# Mutations in a minibinder designed against UPF0235 protein EDD80_10818

The target was the bacterial UPF0235 protein EDD80_10818.

Target sequence: MIQPHAEGVILFLHIQPGASTTEVAGLYGDSLKIRVHAPPVDGKANKALLDFLTKLFDVPRSRVQLLKGETGRKKSVLIRGISLPAAKAVLPEK

Starting binder sequence: SLPSEADIEDFLNELRELVAKLRKNPELAKYEDLIEQIASMNEKDYSEGLEKMLDDILDAIESGEKSPEEIIAMIKQLLKERAEAAQ

This is the structural model for those sequences.
């Protein structure tokens, strides 16, 4: 679900687009499931996801970067400027 | 324990989305019998296993990482699991 990075942490996400609300939905295997209130088209779900993560982790938008999964439902996101313990405190536990 | 309403809604949205994506892709749209079987599924078919298989199929279509033949094989496996669960 999360691993350390030299500049912060990497999240491994499973995205459910087209949801009624944007929210953390719990664990999905070894990934964090996030429901996203956006259609699964033209990067709208990606924008909504990154905006949500910015607020969830309380970091500037410039520190949130999609690394993998521009298309598809499996994504990885780098969050810069946060420690692994601080990031884990925001997320659901196993 | 029982699935949440949100989990059921995710499943139903995925079913509708899969049917739409299959009908839009010429390589997949010709499998009308499989599409109709997917379209006939409803909340009574919900299980965590079927939802995961459905999501993997959608990911494969959306990411472009699998061939049409591989996607069809995944759909056939999903329908086989559905049929076995109905017994």
């Amino acid at each position: 679900m999360i691993q350390p990075h030299a500049e912060g942490v990497i999240l491994f996400l499973h995205i459910q687009p087209g949801a009624s609300t944007t929210e953390v939905a719990g664990l999905y295997g070894d990934s964090l499931k996030i429901r996203v209130h956006a259609p699964p088209v033209d990067g709208k779900a990606n924008k909504a996801l990154l905006d949500f993560l910015t607020k969830l982790f309380d970091v500037p938008r410039s520190r949130v970067q999609l690394l993998k999964g521009e298309t598809g439902r499996k994504k990885s996101v780098l969050i810069r400027g946060i420690s692994l313990p601080a990031a884990k405190a925001v997320l659901p536990e196993k | 324990s029982l699935p949440s309403e949100a989990d059921i809604e995710d499943f139903l949205n995925e079913l509708r989305e899969l049917v739409a994506k299959l009908r839009k892709n010429p390589e997949l749209a010709k499998y009308e019998d499989l599409i109709e079987q997917i379209a006939s599924m409803n909340e009574k078919d919900y299980s965590e296993g079927l939802e995961k298989m459905l999501d993997d199929i959608l990911d494969a279509i959306e990411s472009g990482e699998k061939s049409p033949e591989e996607i069809i094989a995944m759909i056939k496996q999903l329908l086989k699991e559905r049929a076995e669960a109905a017994q």

All structures and outcomes were computed predictions, not laboratory measurements.

## 1. Binder positions 31 and 63

The first mutant had asparagine in place of both Tyr31, a loop residue without stable target contact, and Ser63, which grazed target Thr71 and Gly72 from helix 4. It was predicted to attach about as firmly as the starting design, which remained the incumbent. Neither asparagine added a contact, although nearby polar pairings shifted.

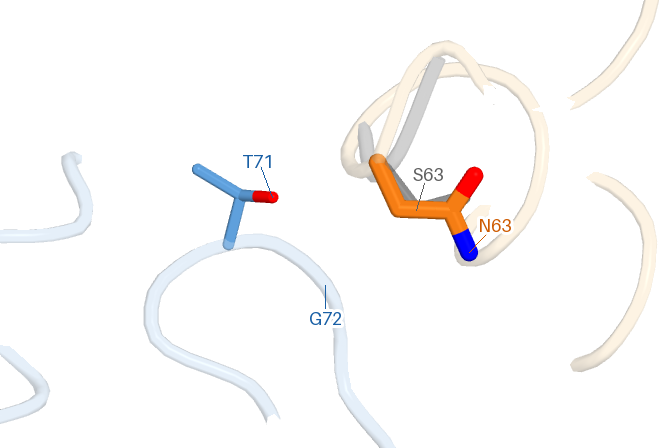
Asparagine (orange) in place of Ser63 (gray), beside target Thr71 and Gly72 (blue). Throughout, dashed lines are the polar contacts of just the one model drawn; a bond that most other predictions lack is treated as absent in the text.

## 2. Binder positions 17 and 59

Aspartate was examined in place of Glu17 (helix 1), which formed a salt bridge with target Arg73, and glutamate in place of Asp59 (helix 4), which touched target Lys74 and hydrogen-bonded to Arg73's backbone. Predicted binding was enhanced, making this the incumbent. Asp17 kept the bridge and met target Pro40, although binder Lys21 now lay near the like-charged Arg73. Glu59 added contact with target Gly72 and a hydrogen bond to Lys74's backbone, presumably through its longer reach.

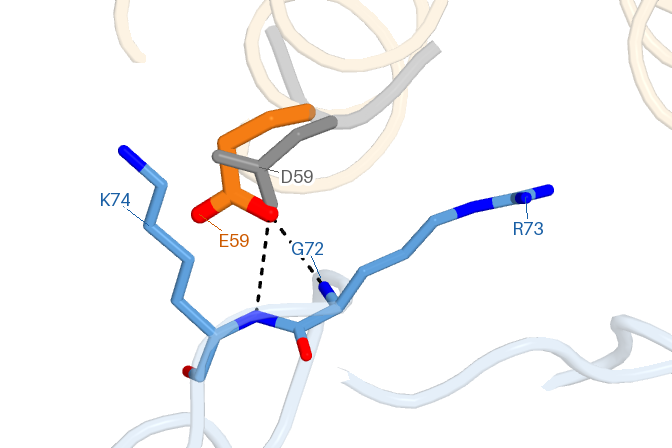
Glutamate in place of Asp59, with target Gly72, Arg73 and Lys74.

## 3. Binder positions 7 and 10

Tryptophan in place of Asp7 and leucine in place of Asp10 altered helix 1. Both aspartates had paired with target Arg35, and Asp10 also with Lys33, while resting against Gln16. In the calculations, binding appeared severely compromised. No reliable complex emerged, perhaps because hydrophobic groups suited this charged patch poorly.

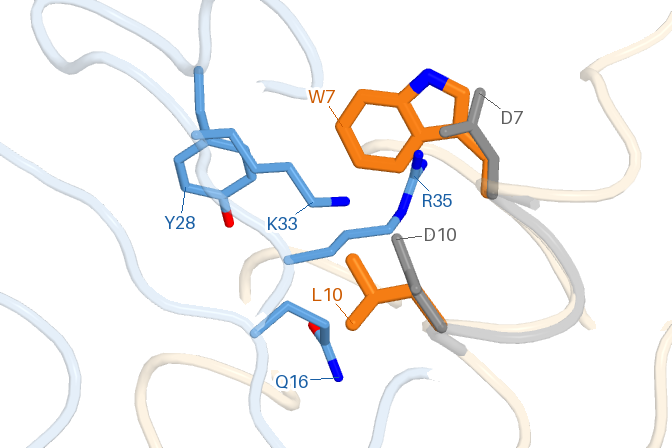
Tryptophan in place of Asp7 and leucine in place of Asp10, superimposed on the earlier pose near target Lys33 and Arg35.

## 4. Binder positions 51, 52 and 78

This mutant had glycine in place of Glu51, a partner of target Lys33, and phenylalanine in place of both Lys52, which brushed target Tyr28, and the non-contacting Leu78 of helix 5. According to the model, affinity probably fell sharply. The binder could not be placed with confidence, leaving the responsible mutation unidentified.

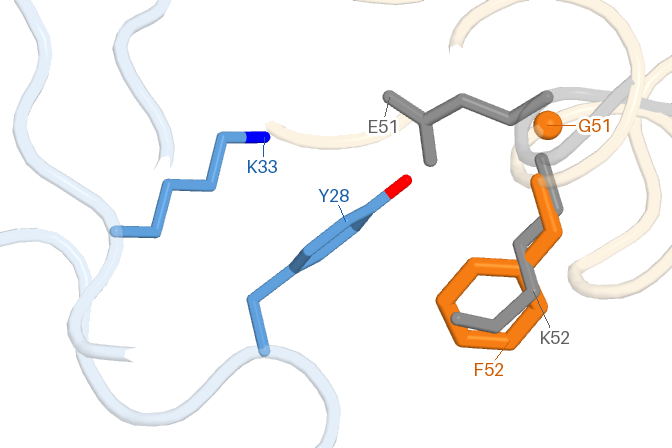
Glycine in place of Glu51 and phenylalanine in place of Lys52, near target Tyr28 and Lys33.

## 5. Binder positions 16 and 17

Asparagine in place of the non-contacting Arg16 accompanied glutamate in place of Asp17, which touched target Pro40 and Arg73. The pair weakened predicted binding. Glu17 retained both interactions and Asn16 made none, so the contacts did not explain the loss.

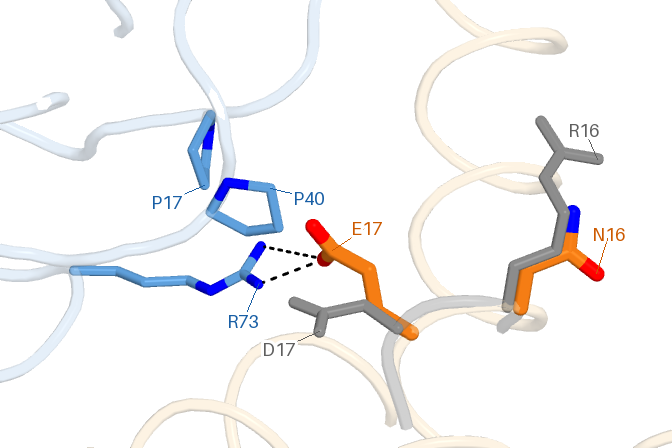
Asparagine in place of Arg16 and glutamate in place of Asp17, near target Pro40 and Arg73.

## 6. Binder positions 14 and 51

Lysine was put in place of Glu14, which lay against target Gln16 and paired with Arg73, and tyrosine in place of Glu51, the partner of target Lys33. The mutant was predicted to be a far weaker binder than the incumbent. Its placement was uncertain; two salt bridges had been removed, and Lys14 may have repelled Arg73.

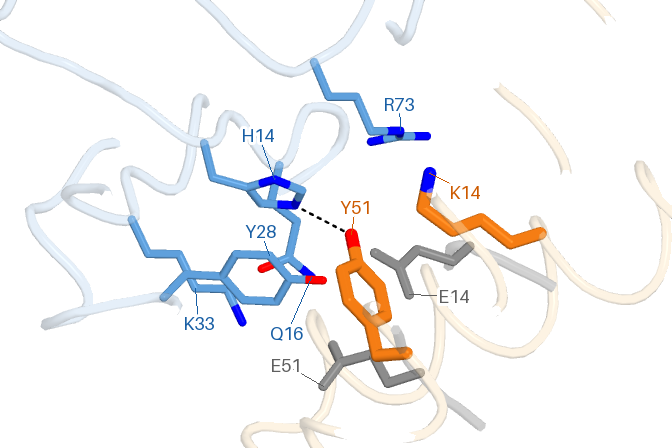
Lysine in place of Glu14 and tyrosine in place of Glu51, with target Gln16, Tyr28, Lys33 and Arg73.

## 7. Binder positions 13, 17 and 62

This mutant carried tyrosine in place of Asn13, phenylalanine in place of Asp17 and tryptophan in place of Glu62. Asn13 had skimmed target Gln16 and Gly18, both acids had paired with target Arg73, and Glu62 also made a backbone hydrogen bond with target Thr71. The mutant was expected to attach much less firmly. No dependable arrangement was found, plausibly because aromatic rings could not replace the charges around Arg73.

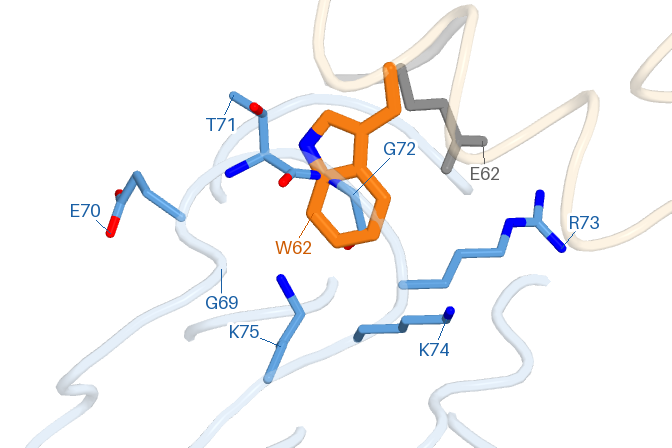
Tryptophan in place of Glu62, overlaid on the earlier pose beside target Thr71, Gly72 and Arg73.

## 8. Binder positions 10, 14 and 56

Asparagine was examined in place of Asp10, glutamine in place of Glu14 and glutamate in place of Asp56. The original residues had engaged target Lys33 and Arg35, engaged Arg73, and grazed Lys74, respectively. Computed binding was essentially unaffected, and the incumbent stood. Asn10 still rested on target Gln16, Gln14 only brushed Arg73, and Glu56 lost contact. The salt bridges at 10 and 14 thus seemed dispensable, although new hydrogen bonds from binder Glu51 and Asp55 may have compensated.

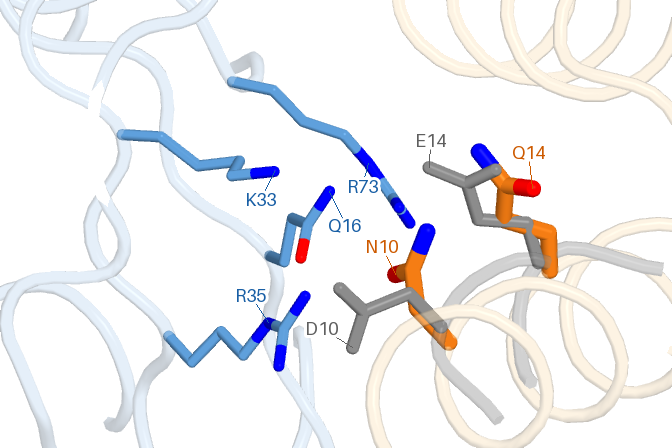
Asparagine in place of Asp10 and glutamine in place of Glu14, with target Gln16, Lys33, Arg35 and Arg73.

## 9. Binder positions 6 and 62

Glutamate in place of Ala6, at the edge of target Arg35, was combined with tyrosine in place of Glu62, which engaged target Thr71 and Arg73. In the model, the pair appeared to compromise binding greatly. A second mutant with an aromatic residue at 62 thus lacked a credible complex, suggesting that the glutamate mattered.

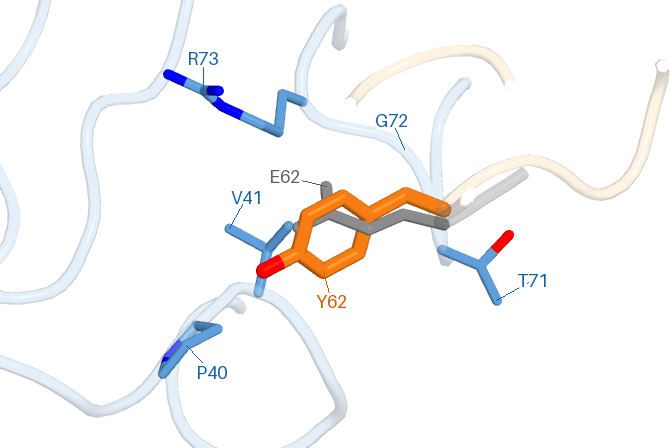
Tyrosine in place of Glu62, near target Thr71, Gly72 and Arg73.

## 10. Binder positions 14 and 52

Asparagine was placed at 14 in place of the glutamate that contacted target Gln16 and Arg73, and phenylalanine in place of Lys52, which lightly touched target Tyr28. By prediction, affinity probably rose, and the mutant became the incumbent. Asn14 hydrogen-bonded to both Gln16 and Arg73, Phe52 lay against Tyr28, and binder Asp55 regained a hydrogen bond to target His14. The short amide, the aromatic contact or both could have accounted for the gain.

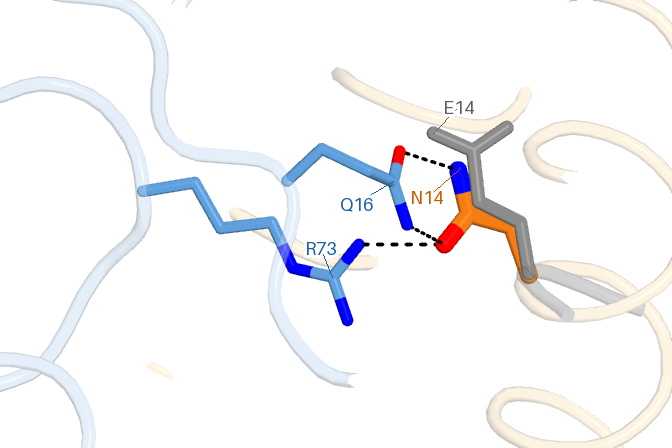
Asparagine in place of Glu14, with target Gln16 and Arg73.

## 11. Binder positions 17 and 59

Glutamate in place of Asp17, a partner of target Arg73, and aspartate in place of Glu59, which lay along target Gly72 to Lys74, restored the starting residues. The reversal weakened modelled binding. Glu17 lost the salt bridge, Asp59 no longer reached Gly72, and binder Glu62 lost its hydrogen bond with target Thr71. Side-chain length apparently mattered even at constant charge.

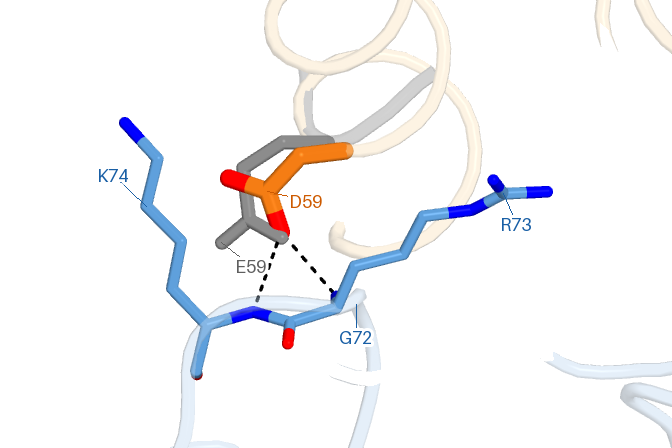
Aspartate in place of Glu59, with target Gly72, Arg73 and Lys74.

## 12. Binder positions 13, 31 and 51

This mutant had leucine in place of Asn13, which skimmed target Gly18, arginine in place of the non-contacting Tyr31, and glycine in place of Glu51, which touched target Tyr28 and paired with Lys33. It was predicted to be the stronger binder and succeeded the incumbent. The contacts offered no explanation: Leu13 and Gly51 were marginal, and Arg31 made none. With Gly51 and Phe52 both now accepted, phenylalanine in place of Leu78 became the main suspect in mutant 4.

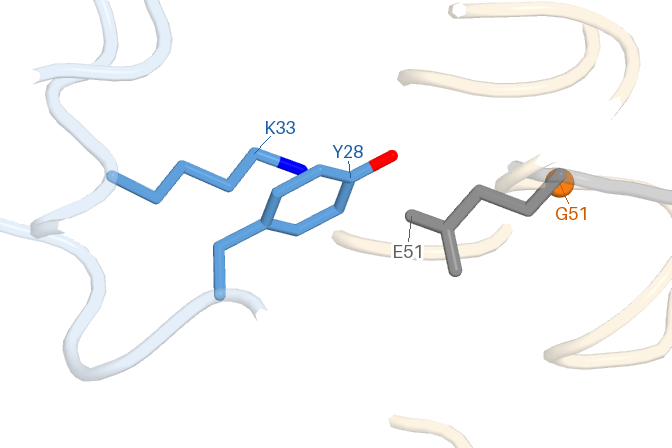
Glycine in place of Glu51, near target Tyr28 and Lys33.

## 13. Binder positions 48 and 76

Proline in place of Glu48 (helix 4) and glutamate in place of Lys76 (helix 5) changed residues without lasting target contacts. Carrying them, the binder was expected to attach far less firmly. No trustworthy complex resulted. The cause may have lain in the binder's own fold, since proline can disrupt helices.

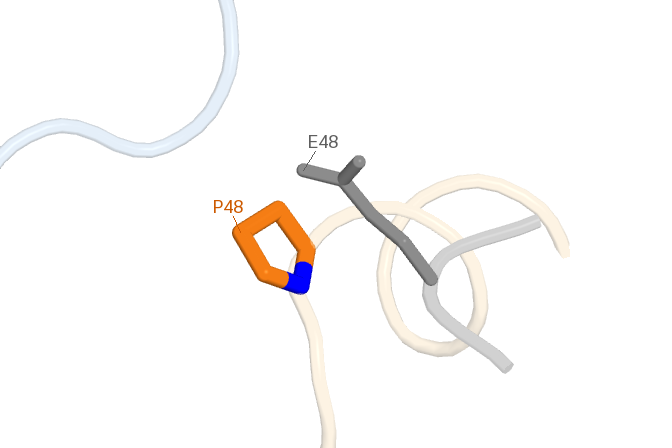
Proline in place of Glu48, mapped onto the earlier pose, with no target residue near enough to draw.

## 14. Binder positions 6, 52 and 59

Glutamate was examined in place of Ala6, which grazed target Arg35, with aspartate in place of both Phe52, against target Tyr28, and Glu59, along target Gly72 to Lys74. Predicted binding was diminished. Glu6 rested on Arg35 and Asp52 still touched Tyr28, but Asp59 lost Gly72 and the hydrogen bond to Lys74. Binder Glu62 again lost its bond with target Thr71, suggesting that the shorter acid held this loop less well.

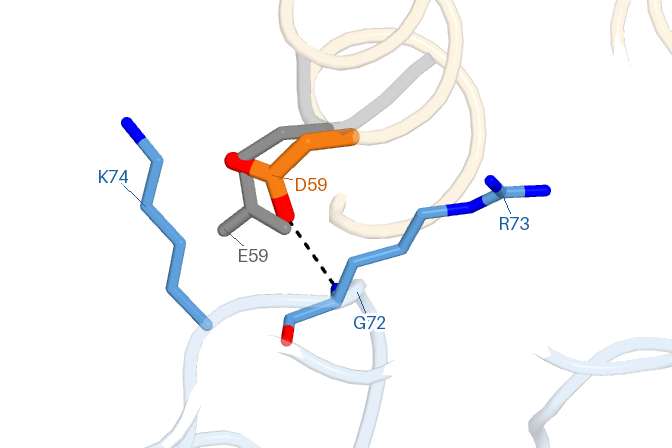
Aspartate in place of Glu59, beside target Gly72, Arg73 and Lys74.

## 15. Binder positions 14 and 21

Methionine in place of Asn14, which hydrogen-bonded to target Gln16 and Arg73, was paired with leucine in place of Lys21, which lay near Arg73. In the calculations, binding appeared greatly impaired. Met14 merely brushed both residues, and Leu21 made no stable contact. Losing the hydrogen bonds probably outweighed any relief of charge repulsion.

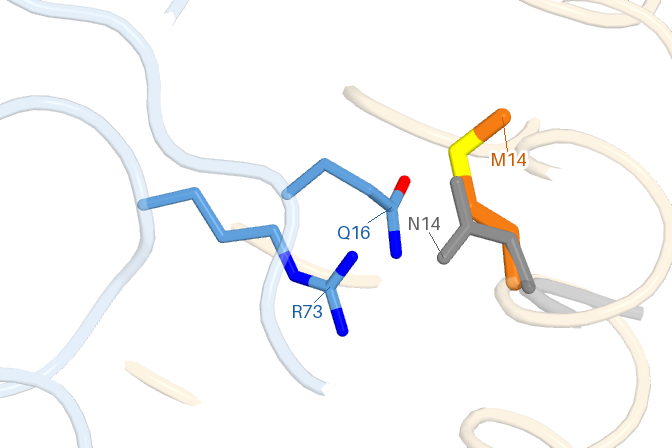
Methionine in place of Asn14, with target Gln16 and Arg73.

## 16. Binder positions 48 and 54

Proline in place of Glu48 was combined with alanine in place of Leu54, both non-contacting residues of helix 4. According to the model, affinity probably fell. Neither new residue touched the target, so the effect was presumably indirect, through helix shape or internal packing.

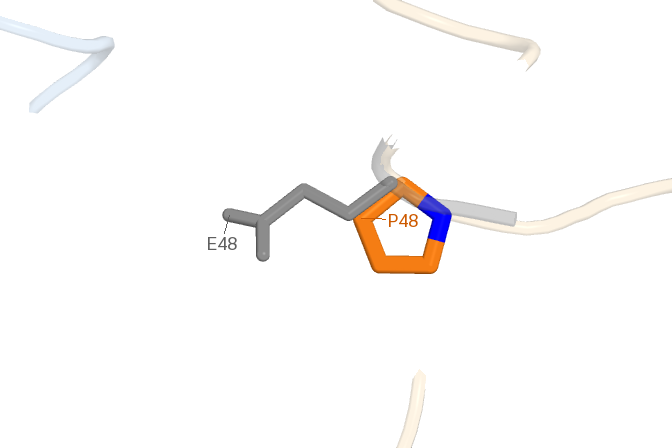
Proline in place of Glu48, with no target residue close enough to show.

## What the predictions favored

Mutant 12 was the best design, combining the mutations of mutants 2, 10 and 12. It had a confidently modelled interface and far stronger predicted binding than the starting design.

Final binder sequence: SLPSEADIEDFLLNLRDLVAKLRKNPELAKREDLIEQIASMNEKDYSEGLGFMLDDILEAIESGEKSPEEIIAMIKQLLKERAEAAQ

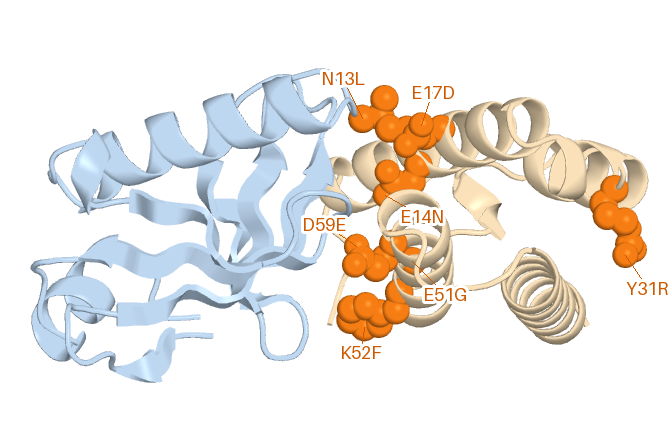
The final complex, with the target pale blue, the binder pale orange and side chains differing from the start as orange spheres.

The predictions favored a largely acidic, polar face on helices 1 and 4, centered on target Arg73. The binder surrounded that arginine with a short amide at 14, a short acid at 17, leucine at 58 and glutamate at 62, while the longer glutamate at 59 held the adjoining backbone. Binder Asp7 and Asp10 met target Arg35, though a neutral amide was tolerated at 10, and binder Asp56 paired with target Lys74. Binder Asp55 hydrogen-bonded to target His14 and Tyr28, and an aromatic ring at 52 appeared to suit Tyr28. Position 51 needed no side chain.

The predictions disfavored mutants with hydrophobic residues in place of the acids at 7, 10, 17 or 62, lysine or methionine at 14, aspartate at 59, or proline at 48. Because every mutation came with others, these preferences remained inferences.